Substitutions in a nanobody designed against bacterial thioredoxin

The target, bacterial thioredoxin: MVITCPSCQAKNAVEAGKLDKEPVCGKCQAKLPMPDAPVELGDSDFDKIVKESKLPVLVDFWAPWCGPCRMMSPILENMAKKYAGKLLVAKLNTDDNPQTPASFGIRGIPTMILFRGGQEASRQVGAVPEAMLEKMVGVA

The starting nanobody, numbered sequentially along its chain: EVQLVESGGGLVQAGGSLRLFCAASGFTYEVLIDAWLRQAPGKRREWVALISSDGTTEYADSVKDRFTISRDNAKNTVSLQMNSLKPEDTAIYFCARNDLSYRVLWGQGTQVTVSS

All structures and outcomes here are a computer model's predictions about the interface, and none was measured in a laboratory.

The first variant combined p.Ala96Arg and p.Arg103Asn in the binder's CDR3 loop. Ala96 had rested against target Trp65, while Arg103 only grazed target Arg107 and Gly108. Predicted binding was greatly reduced, and the starting sequence remained the working design. No reliable complex emerged. Arginine may have crowded the tryptophan, or the loop may have needed Arg103.

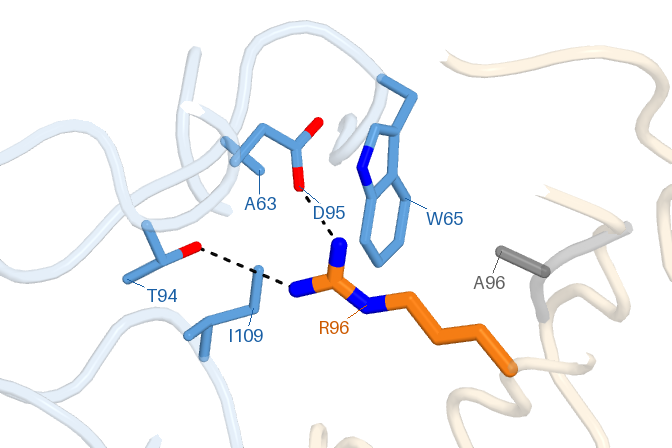
The site of p.Ala96Arg near target Trp65 and Asp95, with the old side chain gray, the new one orange and target residues blue. These views use one predicted model apiece and draw its polar contacts as dashes; some don't hold up in repeat predictions, and the text doesn't count them.

Next came p.Tyr102Gly with p.Arg103Lys. Binder Tyr102, in CDR3, lay against target Pro68 and Gly126 and shared a backbone hydrogen bond with target Ile109, beside the light contacts of Arg103. The modelled interface deteriorated sharply, leaving no dependable placement of the binder. Glycine removes the aromatic ring and loosens the backbone, which seems a more drastic change than lysine for arginine, though neither was tested alone.

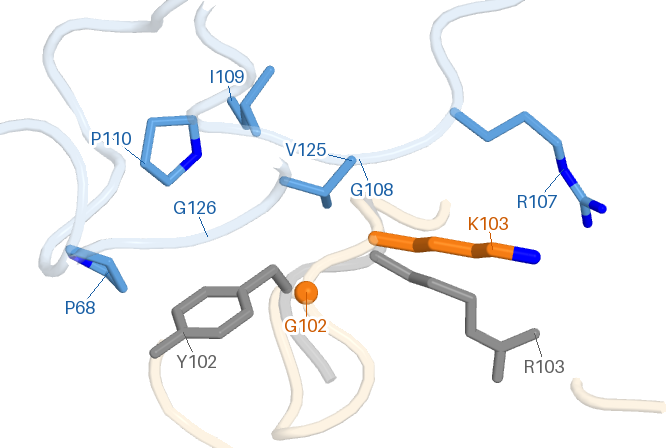
Substitutions p.Tyr102Gly and p.Arg103Lys, overlaid on the earlier pose near target Pro68, Arg107 and Ile109.

The substitutions p.Leu50Phe in CDR2 and p.Arg97Tyr in CDR3 replaced a leucine that touched target Trp65 and an arginine that just brushed it. Predicted affinity was far lower. The binding geometry was too uncertain to interpret, but a rigid ring at either position might be hard to fit around the tryptophan.

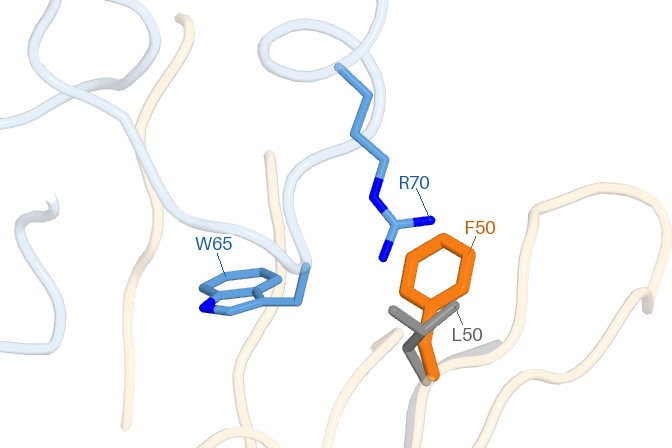
Substitution p.Leu50Phe, overlaid on the earlier pose near target Trp65 and Arg70.

In CDR3, p.Leu100Val and p.Ser101Asn changed residues that had no consistent contact with the target. The modelled interface improved, and this variant became the working design. Neither new residue made a lasting contact, so the contacts do not explain the gain. An effect on the shape of the loop is possible.

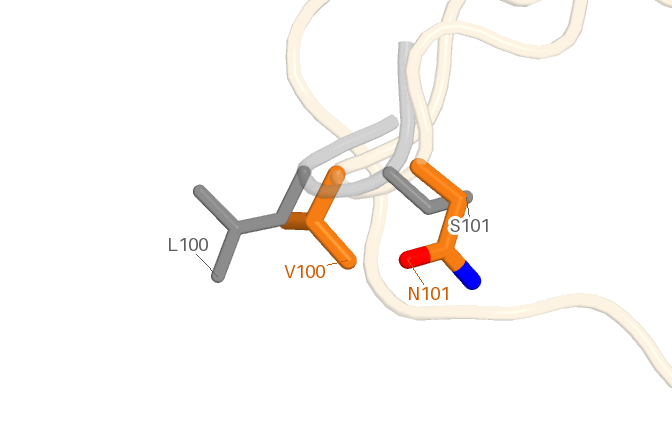
Substitutions p.Leu100Val and p.Ser101Asn, with no target residue near enough to draw.

Another CDR3 pair, p.Arg97Asp and p.Tyr102Asn, reversed a charge at the edge of target Trp65 and removed the ring lying on target Pro68 and Gly126. The modelled interaction became much weaker, with no trustworthy pose. Small, polar asparagine probably covers that surface poorly, and the charge reversal could also have disturbed the loop.

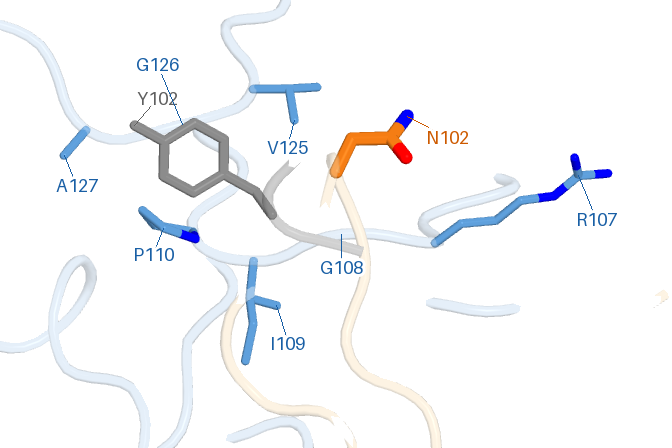
Substitution p.Tyr102Asn, overlaid on the earlier pose near target Ile109, Pro110 and Gly126.

The following variant carried p.Asn98Arg and p.Tyr102Val. Binder Asn98, also in CDR3, had touched target Trp65, and Tyr102 still covered target Pro68 and Gly126. Predicted binding was severely reduced, and the model could not settle on a complex. Valine is hydrophobic but lacks the reach of a ring, while arginine would bring bulk and charge to a largely nonpolar patch.

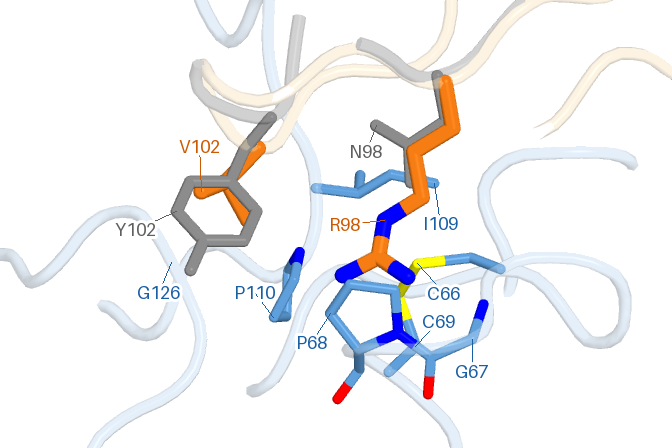
Substitutions p.Asn98Arg and p.Tyr102Val, overlaid on the earlier pose near target Cys66, Pro68 and Ile109.

Then p.Ile33Glu in CDR1 was paired with p.Asn98Leu. Binder Ile33 had contacted target Trp65 and Cys66, and Asn98 only Trp65. Predicted affinity was higher, so both substitutions entered the working design. Glu33 stayed against the tryptophan and hydrogen-bonded to the backbone of target Gly67, while Leu98 reached target Trp65, Cys66 and Pro68. Binder Arg45 also gained a hydrogen bond to the backbone of target Asp95, and Tyr102 now leaned on target Ile109. Leucine plausibly filled nonpolar space while glutamate satisfied an exposed backbone amide, but their contributions cannot be separated.

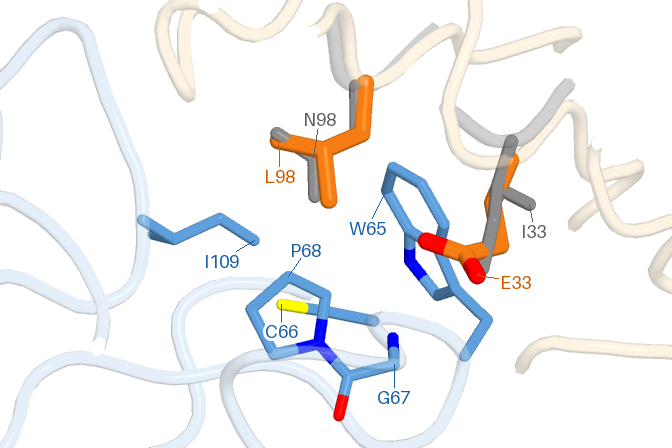
Substitutions p.Ile33Glu and p.Asn98Leu beside target Trp65, Cys66, Gly67 and Pro68.

With p.Glu33Thr and p.Ser53Ala, the binder gave up the glutamate bonded to target Gly67 and a CDR2 serine with no regular target contact. Predicted binding was essentially unchanged, and the working design was kept. Thr33 still touched target Trp65, but the hydrogen bond disappeared, as did the contact between binder Leu32 and target Pro68. The bond to Gly67 therefore appeared dispensable.

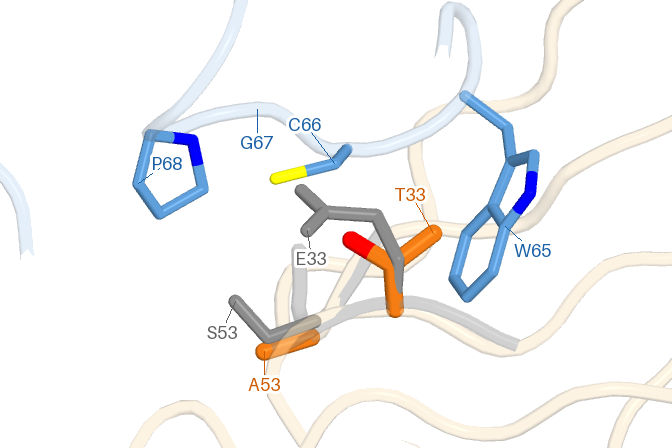
Substitutions p.Glu33Thr and p.Ser53Ala, shown with target Trp65 through Pro68.

The same glutamate, with its contacts to target Trp65 and Gly67, was changed by p.Glu33Gln, alongside p.Ser52Glu at another noncontacting CDR2 position. The modelled interaction was about as strong as before, so the pair was not adopted. Gln33 hydrogen-bonded to the backbones of target Trp65 and Gly67 and touched Cys66, while Glu52 stayed clear. Binder Arg45 rearranged against target Asp95 and Asp96, and Leu32 and Tyr102 lost touch with target Pro68 and Ile109 side chains, respectively. Position 33 apparently needed no negative charge.

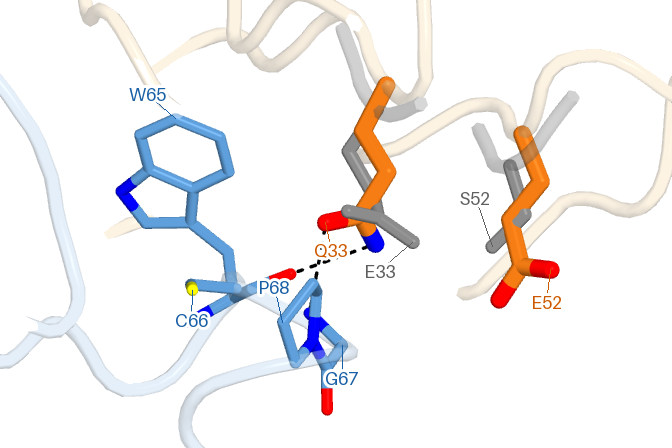
Substitutions p.Glu33Gln and p.Ser52Glu, shown with target Trp65, Cys66 and Gly67.

The pair p.Leu50Val and p.Leu98Gly shortened two binder leucines, both touching target Trp65, with Leu98 also reaching Cys66 and Pro68. The modelled interface deteriorated greatly. Neither replacement held a contact, and binder Tyr102 no longer leaned on target Ile109. Removing so much hydrocarbon probably left the tryptophan poorly enclosed.

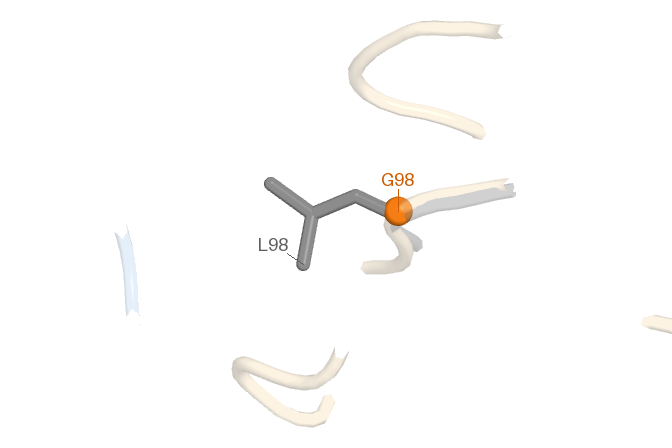
The site of p.Leu98Gly, with the old binder overlaid on the new pose and no target residue within drawing range.

Adjacent CDR3 residues were changed by p.Arg103Trp and p.Val104Leu. Binder Arg103 now lay against target Arg107 despite their like charges, and Val104 touched target Trp65 and Ile109 and shared a backbone hydrogen bond with Arg107. Predicted affinity fell a long way. In a shifted pose, Trp103 spread over target Gly108, Ile109, Val125 and Gly126 and hydrogen-bonded to Gly108 and Thr111. Leu104 touched target Trp65 and Cys66, its backbone now pairing with Ile109, while binder Leu32 and Glu33 lost their contacts. The loop seems to have slid along the target, gaining new contacts at the expense of the overall fit.

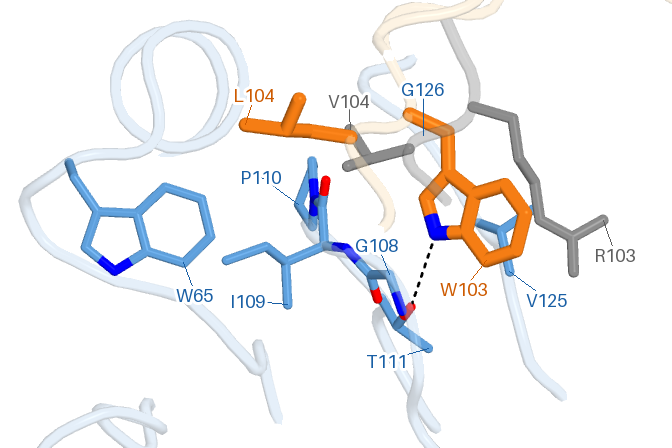
Substitutions p.Arg103Trp and p.Val104Leu near target Trp65, Ile109 and Thr111, with the old binder overlaid on the new pose.

Next, p.Leu98Tyr accompanied p.Val104Leu, enlarging the binder leucine on target Trp65, Cys66 and Pro68 and the valine on target Trp65 and Ile109. The modelled interaction was far weaker, and no credible pose was found. These side chains line the same tryptophan, where there may be little room for added bulk.

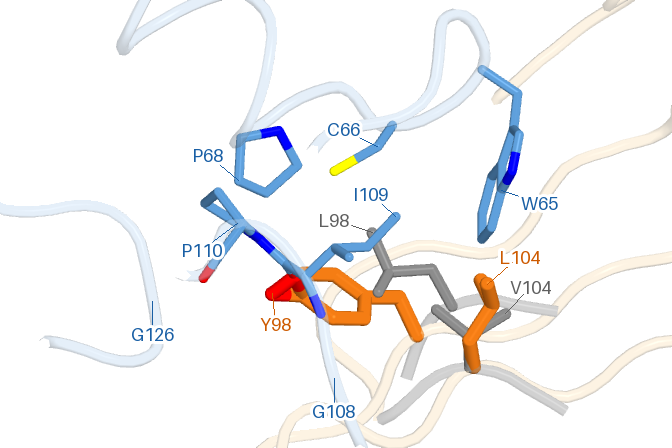
Substitutions p.Leu98Tyr and p.Val104Leu near target Trp65, Pro68 and Ile109.

Binder Ala35 in CDR1 and Leu50 in CDR2, both against target Trp65, underwent p.Ala35Gly and p.Leu50Arg. Predicted binding stayed about level, leaving the working design in place. Gly35 scarcely reached the tryptophan, but Arg50 kept that contact and also met the like-charged target Arg70. Binder Glu33 and Tyr102 gained neighboring contacts, while Leu32 left target Pro68. Arginine's long, flexible stem may stand in for leucine in a way that short valine and rigid phenylalanine cannot.

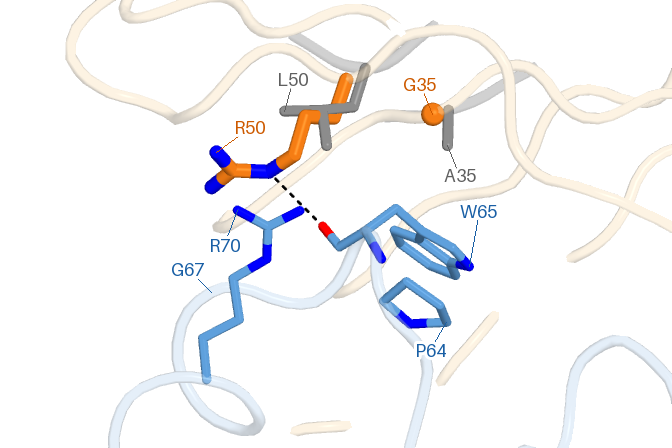
Substitutions p.Ala35Gly and p.Leu50Arg beside target Trp65 and Arg70.

In the next variant, p.Glu58Tyr removed a CDR2 salt bridge to target Arg70, and p.Leu98Tyr replaced the leucine on target Trp65, Cys66 and Pro68. Predicted affinity was much lower. The binder adopted a different pose, with Tyr58 making no stable contact and Tyr98 touching only target Pro68. Tyrosine at 98 had now accompanied two large losses, suggesting a poor fit, although the broken salt bridge could have contributed.

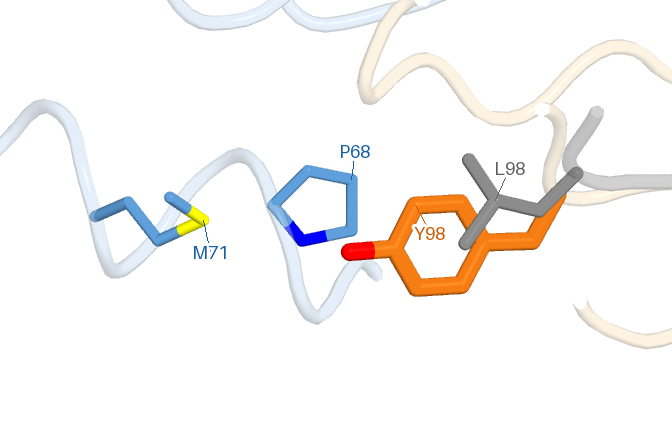
Substitution p.Leu98Tyr near target Pro68 and Met71, with the old binder overlaid on the new pose.

The substitutions p.Glu58Asp and p.Tyr102Phe shortened the acid paired with target Arg70 and removed the hydroxyl from the ring on target Pro68, Ile109 and Gly126. The modelled interface neither improved nor deteriorated appreciably, and the working design stood. Asp58 lost the salt bridge, and binder Glu33 its hydrogen bond. Phe102 retained target Pro68, Gly126 and the backbone bond to Ile109, though not the packing against it. The ring thus seemed more important than either the hydroxyl or the salt bridge.

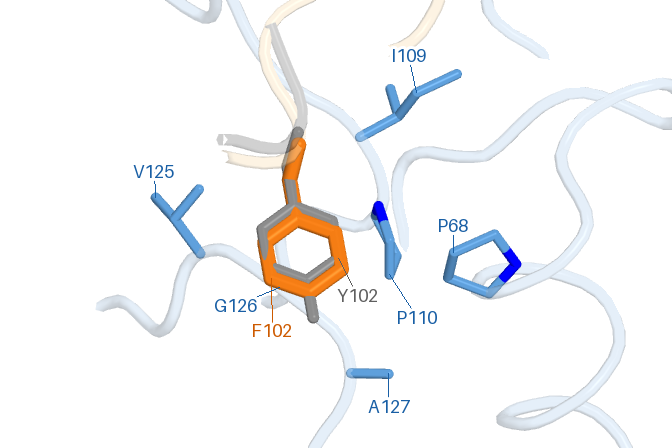
Substitution p.Tyr102Phe near target Pro68, Ile109 and Gly126.

Then p.Ala35Arg and p.Arg103Ser replaced the binder alanine against target Trp65 and the arginine against target Arg107. The modelled interaction weakened drastically, giving no reliable arrangement. Arginine may be too large for position 35. However, every variant lacking Arg103 had fared badly, so that residue may matter despite its like-charged neighbor.

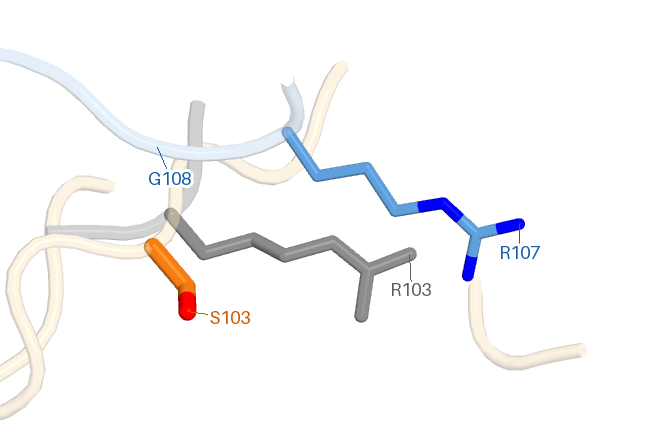
Substitution p.Arg103Ser near target Arg107 and Gly108.

Two binder alanines touching target Trp65 were replaced in p.Ala35Pro and p.Ala96Lys. Predicted binding showed no real change, and neither substitution was carried forward. Both new residues touched the tryptophan, and Lys96 formed a salt bridge with target Asp95. Lost contacts from binder Leu32, Glu33 and Arg45 may have offset that gain. Position 96 could evidently hold a long, positive side chain, which weakened crowding as an explanation for the first variant.

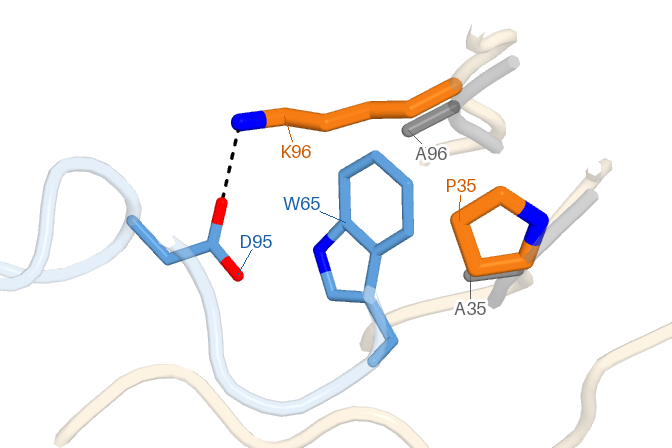
Substitutions p.Ala35Pro and p.Ala96Lys beside target Trp65 and Asp95.

The pair p.Leu32His and p.Tyr102Trp changed a CDR1 leucine on target Pro68 and the tyrosine on target Pro68, Ile109 and Gly126. Predicted affinity was lower. His32 only skimmed the proline, whereas Trp102 kept the tyrosine's contacts and added target Pro110, Val125 and Ala127. Binder Leu37 and Arg45 lost hold of target Asp95, and Leu98 exchanged target Cys66 for Ile109. The larger ring may have nudged the binder out of position, though histidine could share responsibility.

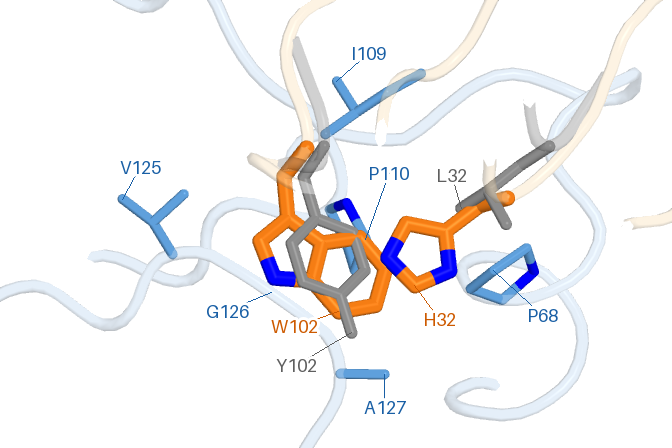
Substitutions p.Leu32His and p.Tyr102Trp near target Pro68, Ile109 and Val125.

The best design overall carried p.Ile33Glu, p.Asn98Leu, p.Leu100Val and p.Ser101Asn. Its interface was modelled with confidence, and its predicted binding was greatly improved over the start.

Its sequence: EVQLVESGGGLVQAGGSLRLFCAASGFTYEVLEDAWLRQAPGKRREWVALISSDGTTEYADSVKDRFTISRDNAKNTVSLQMNSLKPEDTAIYFCARLDVNYRVLWGQGTQVTVSS

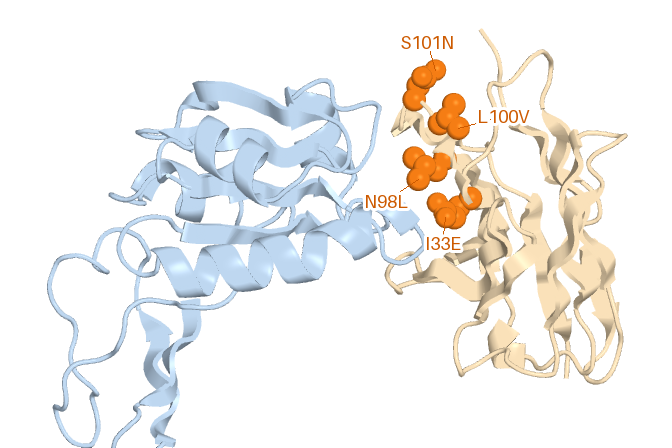
The final complex, with the target pale blue, the binder pale orange and side chains that differ from the start as orange spheres.

The predictions favor a binder that encloses target Trp65 in a snug, mostly nonpolar pocket, here lined by Ala35, Leu37, Trp47, Leu50, Ala96, Leu98 and Val104. They favor a compact residue at 35, leucine or a flexible chain of sufficient reach at 50, leucine at 98 and valine at 104. Binder position 102 appears to need tyrosine or phenylalanine over target Pro68 and Gly126, with backbone hydrogen bonds from 102 and 104 to target Ile109 and Arg107.

At the rim, binder Arg44 and Arg45 complement target Asp96 and Asp95. Position 33 tolerated glutamate, glutamine or threonine, and the salt bridge from Glu58 to target Arg70 appeared optional. Val100 and Asn101 are worth keeping together, although their predicted benefit is unexplained.

The predictions argue against small side chains at binder position 102, against glycine, arginine or tyrosine at 98, against leucine at 104, and against replacing Arg97 or Arg103. Each warning rests on paired substitutions, so none is established for a single residue. Above all, they favor preserving the fit around target Trp65 over adding bulk to collect more contacts.